A binder for this VHS domain-containing protein from flowering plants (Mesangiospermae) faces a mixed chemical problem. The site is largely helical, with hydrophobic side chains lying among lysines, arginine and glutamines, and an acidic loop nearby. Covering nonpolar surface is generally favorable, but taking water away from a charge is costly unless a partner replaces it.

Target sequence: MDSSRRAVESYWRSRMIDAATSDEDKVTPVYKLEEICELLRSSHVSIVKDVSEFMLKRLDHKSPLVKQKALRLIKYAVGKSGAEFRREMQRHSVAVKHQNWFPKWAYGN

Starting design, a helical minibinder of 66 residues: MDLLDLFVRLARAAVEREESGNLSASILRAVARLFRKIFDRIVNGGGDDSELEEEIEEALEELERD

A model of the two together, with the target as the first chain:
Amino acid sequence: MDSSRRAVESYWRSRMIDAATSDEDKVTPVYKLEEICELLRSSHVSIVKDVSEFMLKRLDHKSPLVKQKALRLIKYAVGKSGAEFRREMQRHSVAVKHQNWFPKWAYGN
Amino acid sequence: MDLLDLFVRLARAAVEREESGNLSASILRAVARLFRKIFDRIVNGGGDDSELEEEIEEALEELERD
Repeated sequence: MDSSRRAVESYWRSRMIDAATSDEDKVTPVYKLEEICELLRSSHVSIVKDVSEFMLKRLDHKSPLVKQKALRLIKYAVGKSGAEFRREMQRHSVAVKHQNWFPKWAYGN
Repeated sequence: MDLLDLFVRLARAAVEREESGNLSASILRAVARLFRKIFDRIVNGGGDDSELEEEIEEALEELERD
């Protein structure tokens, strides 16, 4: 198995999420949201988990715009990206409910 | 106003309070709890958005009062 190829592919998926949640004062075009949804629908569970973690990292970003775009992306994808992504987001929602801690961004900095 | 718009206002109000040194631990916990409720609502769906929206609006009134 080619670990260099997987690292490059993971990097580009992270860049795709970053571009859809940019700290720019303009709405993310729907075609970028749909590209991510197609990726999630067509990918193995390990890739779905990786992309979900990239989205949650953007939700932890200090910028309100990045947070808003991450939430919009998650909301859009939950409805359109298949059962594996929905289960992954629901798993994170349950884990947050059972942990007695604030999100990193809520502590400032 | 929908939950995402309220989320942005809540996040901006919290950031402004933090930057002015006026964000106590109890306020931070309340804000974090509301952000978690918003996320849960978006991911799981169902329920009545109006009650959560009102909770957020009350928090915003307190955060924006100064």

All structures and binding effects here are model predictions, not experimental findings. Each step is compared with the reference, the best design up to that point.

Binding to the target under p.Glu18Gln + p.Leu28Ala + p.Phe35Ala is predicted to be preserved. On binder helix 1, Glu18 hydrogen-bonds to the backbone of target Gly108 and Asn109, which Gln18 only grazes. On helix 2, Ala28 keeps the contact with target Ala106, Ala35 gives up target Trp105, and Phe39 gains target Ile74. The three original side chains seem dispensable here, but the starting design remains the reference.

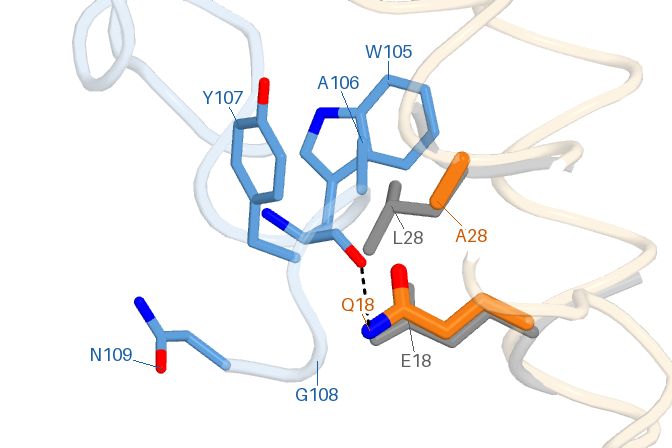
Binder p.Glu18Gln + p.Leu28Ala beside target Trp105 to Asn109, with old side chains gray, new ones orange and target residues blue. Each close-up shows one of several predicted models, with close polar atoms joined by dashes; only those that persist from model to model count as bonds in the text.

Predicted binding after p.Glu18Met + p.Ile42Met is reduced. Methionine cannot reproduce the side-chain hydrogen bonds of binder Glu18, and it is more flexible than Ile42, which rests on target Leu71 and Lys75 from helix 2. The variant cannot be placed reliably, so the cause stays open.

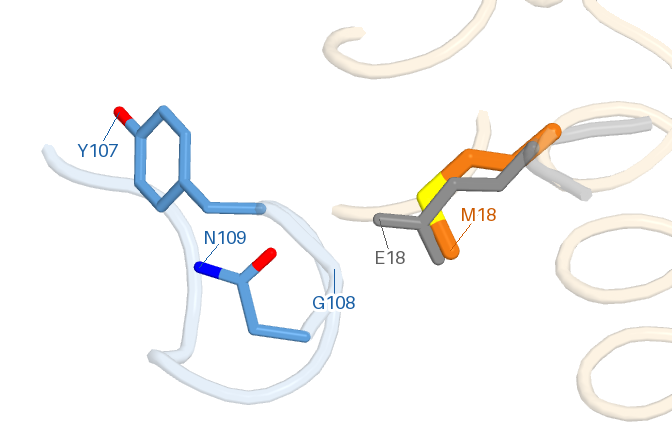
Binder p.Glu18Met, overlaid on the reference pose, near target Tyr107, Gly108 and Asn109.

Where p.Arg36Lys + p.Asp40Val is made, predicted affinity climbs. On binder helix 2, Asp40 has a hydrogen bond to target Ser93 and a salt bridge to target Lys97; Val40 simply lies against the serine. Binder Lys36 loses the arginine's contact with target Val96, while Phe39 gains target Ile74. Perhaps the polar pairs did not repay the cost of shedding water, though neither mutation is tested alone. Both enter the reference.

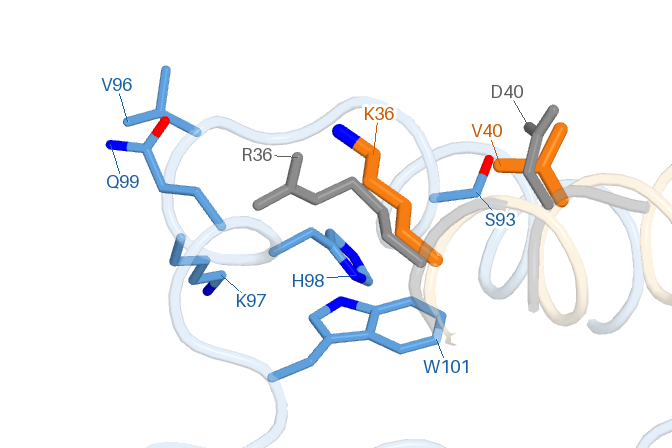
Binder p.Arg36Lys + p.Asp40Val with target Ser93, Val96, Lys97 and Trp101.

Binding under p.Glu18Met + p.Phe39Leu is predicted to be severely impaired. In the reference, binder Glu18 hardly reaches the target, but Phe39 nestles among target Leu56, Leu59, Ile74, Met89, Ser93 and Trp101. Leucine plausibly underfills this mostly hydrophobic pocket. However, no dependable pose emerges, and Met18 may share the blame.

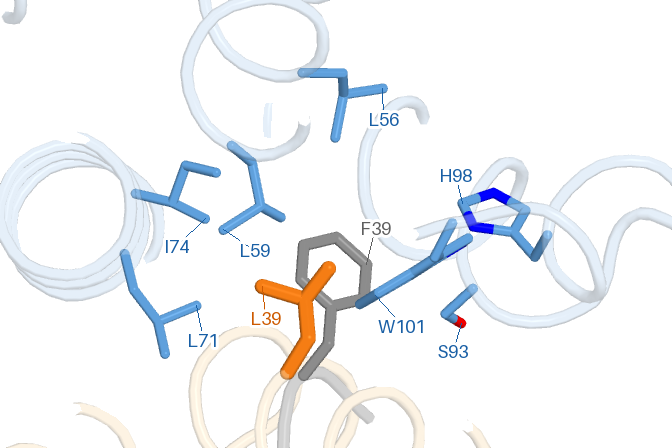
Binder p.Phe39Leu, overlaid on the reference pose, among target Leu56, Leu59, Ile74 and Trp101.

After p.Leu4Met + p.Ile42Val, modelled binding is improved. Both binder positions keep their partners: target Leu71 and Arg72 for residue 4 on helix 1, and target Leu71 and Lys75 for residue 42. Binder Phe7 now also reaches target Leu59, suggesting a small adjustment in how the helices sit. The pair is carried forward.

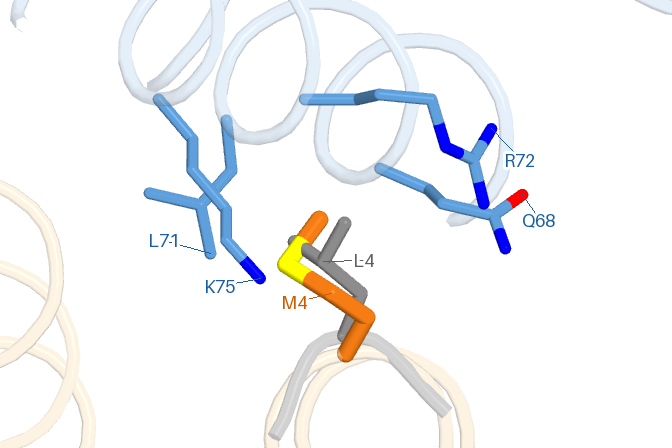
Binder p.Leu4Met facing target Gln68, Leu71, Arg72 and Lys75.

With p.Met4Leu + p.Glu18Gln + p.Glu62Ser, expected affinity slips. Binder Leu4 retains the same neighbors, Gln18 hydrogen-bonds to the backbone of target Trp105, and position 62 on helix 3 has no lasting contact either way. Elsewhere, binder Phe7, Phe39 and Asn44 lose target Leu59, Met89 and Gln90, respectively. These losses may outweigh the new bond.

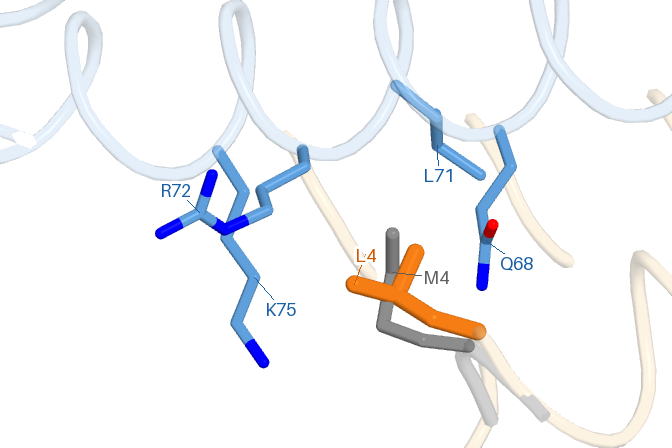
Binder p.Met4Leu facing target Gln68, Leu71, Arg72 and Lys75.

Binding under p.Val15Lys + p.Ala25Glu + p.Lys36Pro is computed to be greatly impaired. Binder residue 15 trades packing against target Pro64 for a salt bridge to target Asp23, and binder Glu25 finds no steady partner. Pro36 loses the lysine's contact with target Trp101. Because proline lacks the amide hydrogen that a helix uses, distortion of helix 2 is a reasonable suspect.

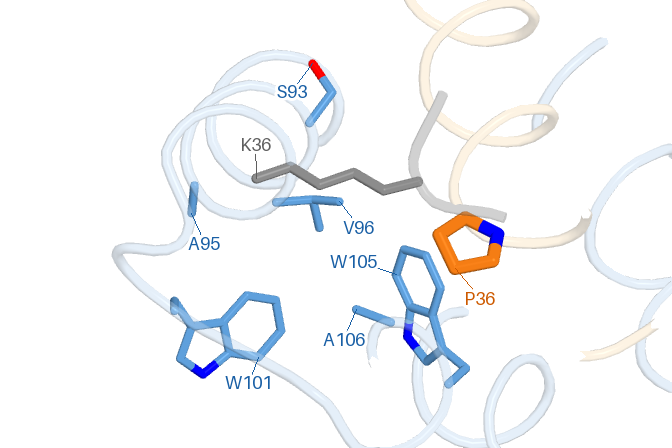
Binder p.Lys36Pro near target Ser93, Val96 and Trp101.

Predicted binding after p.Phe7Ala + p.Glu18Gln is sharply reduced. From helix 1, binder Phe7 spans target Leu59, Lys67, Gln68 and Leu71, whereas alanine scarcely reaches the last of these. Binder Gln18 makes only glancing contacts. Losing the ring's broad nonpolar surface is the likelier cause.

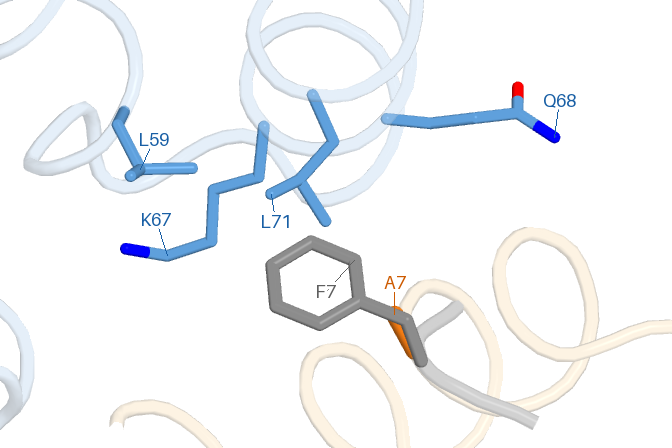
Binder p.Phe7Ala with target Leu59, Lys67, Gln68 and Leu71.

Where p.Phe7Glu + p.Ala11Val is made, modelled affinity falls. Binder Val11 touches target Pro64 and Lys67 just as alanine does, but Glu7 retains only target Leu71. It forms no salt bridge with the nearby lysine, so the step appears to replace useful packing with an unpaired charge.

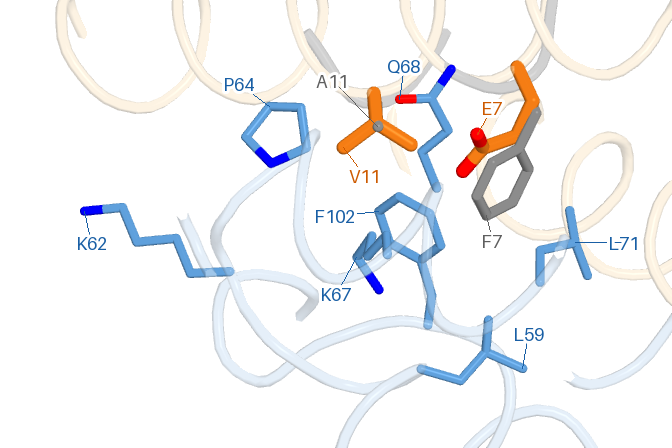
Binder p.Phe7Glu + p.Ala11Val with target Leu59, Pro64, Lys67 and Leu71.

Binding under p.Arg29Tyr is predicted to stay about the same. On binder helix 2, Arg29 has no steady partner, while tyrosine reaches target Phe102. Meanwhile binder Phe39 loses target Met89, and binder Asn44 its hydrogen bond to target Gln90. Gain and losses may cancel, and the reference stands.

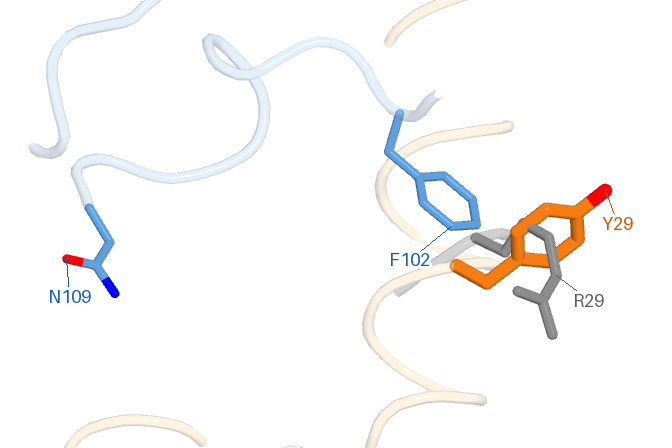
Binder p.Arg29Tyr near target Phe102 and Asn109.

After p.Glu19Arg + p.Lys36Arg, computed binding is improved. Binder position 19 on helix 1 has no lasting target contact before or after, and the restored Arg36 merely brushes target Trp101, against which lysine rested. Binder Arg12 gains target Pro64, while Asn44 loses its bond to target Gln90. These contacts do not explain the gain. Both mutations join the reference.

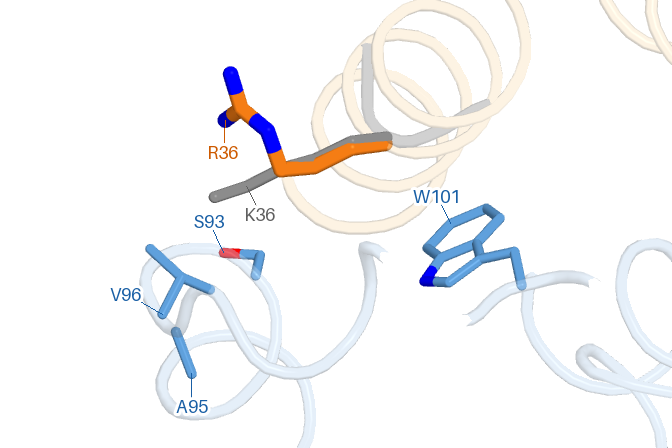
Binder p.Lys36Arg near target Ser93, Ala95, Val96 and Trp101.

With p.Phe7Leu + p.Glu18Leu + p.Phe39Tyr, predicted affinity drops steeply. Binder Glu18 has no steady contact to lose, but both phenylalanines do. Leucine shrinks the surface at position 7, and tyrosine would bring a hydroxyl toward target Leu56, Leu59 and Ile74. Either could be costly, although the variant's placement is too uncertain to tell.

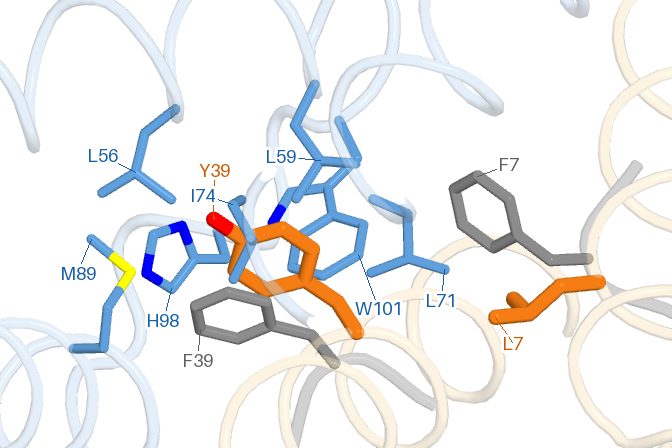
Binder p.Phe7Leu + p.Phe39Tyr, overlaid on the reference pose, among target Leu56, Leu59, Leu71 and Ile74.

Binding under p.Val8Asn + p.Glu18Thr is expected to be strongly impaired. On binder helix 1, Asn8 hydrogen-bonds to target Gln68, where valine packed, and Thr18 skims target Pro64. The binder shifts, gaining contacts that include a salt bridge from its Arg12 to target Asp25. But binder Met4 leaves target Leu71 and Arg72, and Phe7 leaves target Leu59. The new contacts apparently cannot make up for that packing.

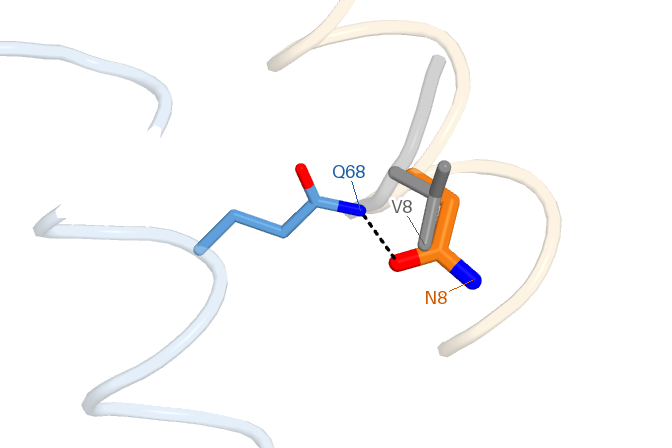
Binder p.Val8Asn beside target Gln68, with the old binder overlaid on the new pose.

Modelled binding after p.Glu18Gln + p.Phe35Glu is reduced. Binder position 18 remains without a steady partner. Binder Phe35 lies against target Lys67, Trp101 and Phe102, whereas Glu35 makes only a salt bridge to the lysine. That pairing may not pay for a carboxylate in a partly sheltered place.

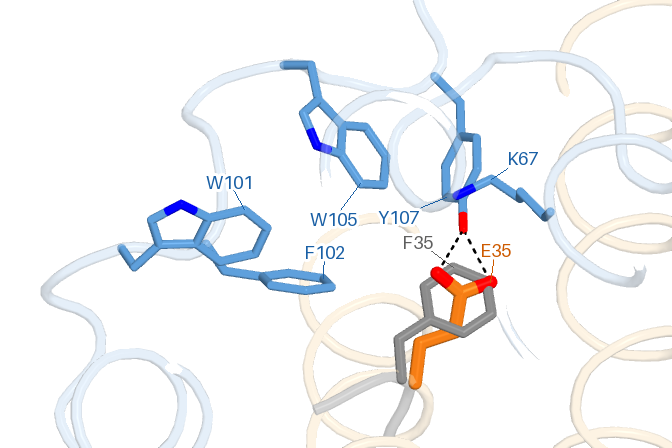
Binder p.Phe35Glu with target Lys67, Trp101 and Phe102.

Where p.Phe35Ala is made alone, predicted affinity climbs. Alanine only lightly touches target Leu59, Lys67 and Leu71, and the binder repositions. Its Ala11 gains target Gln68, its Ala14 gains target Pro64, and its Arg19 forms a salt bridge with target Asp25, although binder Phe7 and Arg12 lose contacts. A small side chain may permit a seating that phenylalanine and glutamate do not. The same mutation brought no gain in the first step, with other companions and another background, so context seems to matter. This variant becomes the reference.

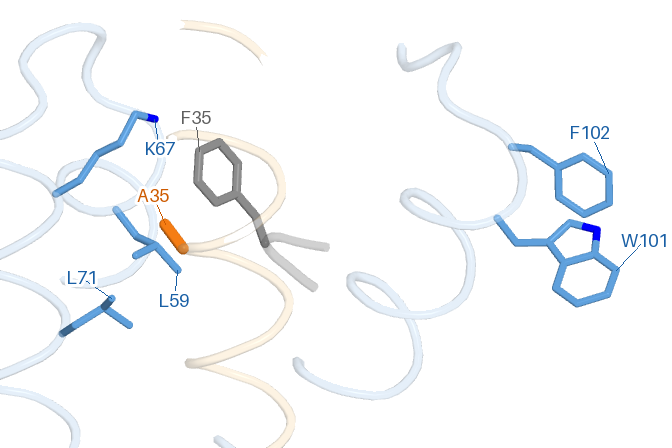
Binder p.Phe35Ala with target Leu59, Lys67, Leu71, Trp101 and Phe102.

Binding under p.Ala11Thr + p.Val40Ile is predicted to be preserved. Binder Thr11 adds a hydrogen bond to target Gln68, Ile40 meets target Val96 and Lys97 as valine does, and Val15 loses target Pro64. Slightly larger side chains seem tolerated without net benefit, and neither is kept.

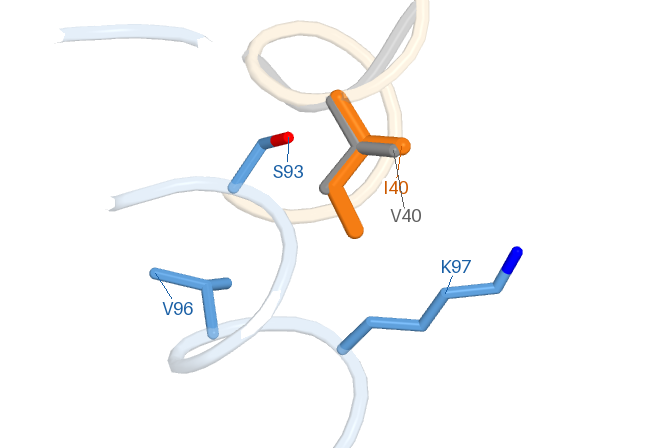
Binder p.Val40Ile against target Ser93, Val96 and Lys97.

After p.Met4Leu + p.Val8Glu + p.Glu18Gln, expected binding is improved. Binder Leu4 keeps target Leu71, Arg72 and Lys75. Glu8 retains packing against target Gln68, hydrogen-bonds to it, and forms a salt bridge with target Arg72, which binder Asp5 now also engages. Binder Gln18 and Arg12 bond to the backbone of target Lys62 and Asp25, respectively. Glutamate offers reach and charge that Asn8 lacked, and the other two mutations appeared together in an earlier losing step. This points toward Glu8 without isolating it. All three are carried forward.

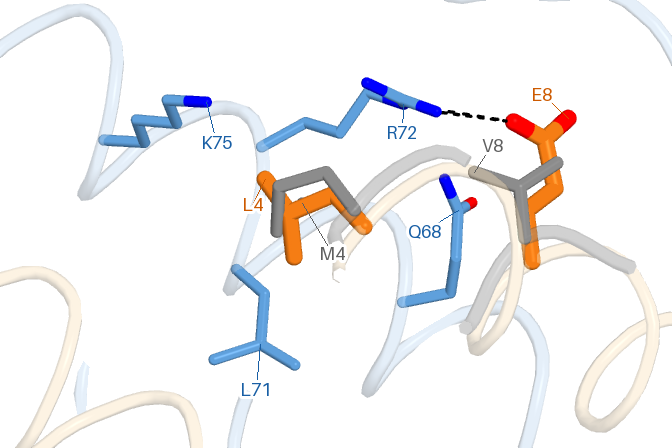
Binder p.Met4Leu + p.Val8Glu facing target Gln68, Leu71, Arg72 and Lys75.

With p.Arg9Ile + p.Arg17Lys, computed affinity holds about level. Neither position on binder helix 1 contacts the target steadily, before or after, which probably explains the tolerance. Binder Val43 loses a backbone hydrogen bond to target Gln90 at no evident cost. The reference is unchanged.

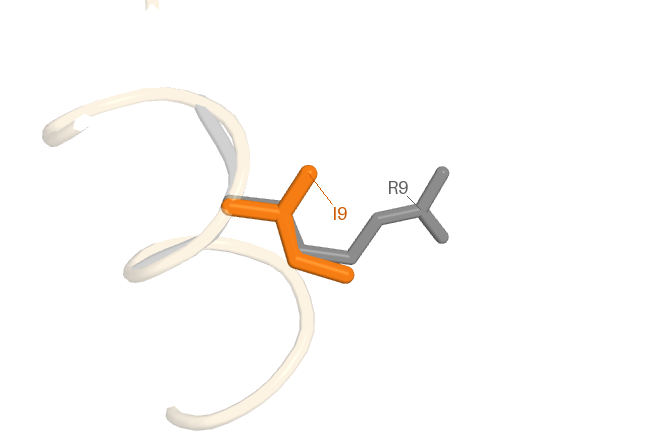
Binder p.Arg9Ile, with no target residue close enough to draw.

Binding under p.Leu4Val + p.Ala14Arg is predicted to be impaired. Binder Val4 keeps leucine's neighbors, and Arg14 still meets target Pro64. Despite some gains elsewhere, binder Asp5 and Glu8 both lose their salt bridges to target Arg72, and Glu8 loses its hydrogen bond to target Gln68. The altered side-chain sizes may nudge helix 1 out of line with this polar network, and the pair is dropped.

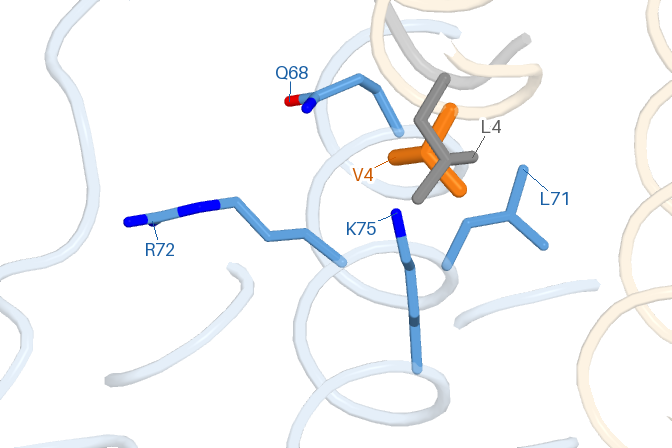
Binder p.Leu4Val facing target Gln68, Leu71, Arg72 and Lys75.

The best design overall carries p.Val8Glu + p.Glu18Gln + p.Glu19Arg + p.Phe35Ala + p.Asp40Val + p.Ile42Val, with positions 4 and 36 back at their starting residues. It is predicted to bind far better than the starting design, and its interface is modelled with confidence.

Final sequence: MDLLDLFERLARAAVERQRSGNLSASILRAVARLARKIFVRVVNGGGDDSELEEEIEEALEELERD

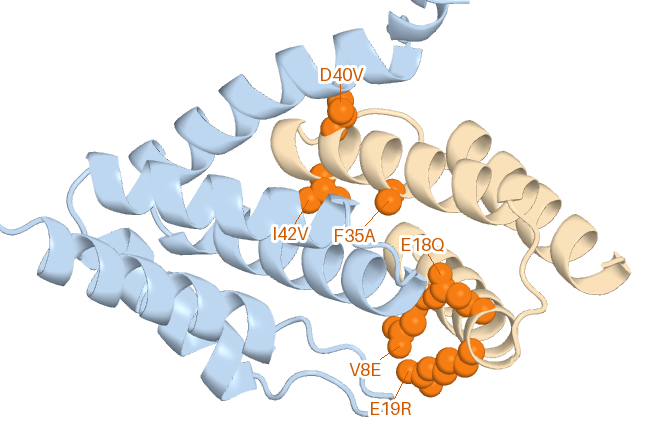
The whole final complex, with the target pale blue, the binder pale orange and side chains that differ from the start as orange spheres.

For this target, the predictions favor two binder phenylalanines: Phe39 in the pocket lined by target Leu56, Leu59, Ile74 and Met89, and Phe7 against target Gln68 and Leu71. Every variant replacing either fares worse, though always alongside other mutations. Around them, the favored binder has leucine or methionine at 4, valine or isoleucine at 40, valine at 42 and, in the later background, a small alanine at 35.

At the edges, the predictions favor complementary polar groups: binder Asp5 and Glu8 facing target Arg72, binder Arg19 facing target Asp23 and Asp25, and binder Gln18 reaching the target backbone. They argue against proline within helix 2, a carboxylate at binder position 7 or 35, and size changes on helix 1 that disturb the network around target Arg72. A new hydrogen bond or salt bridge is not enough by itself and has to be weighed against what the rest of the interface gives up.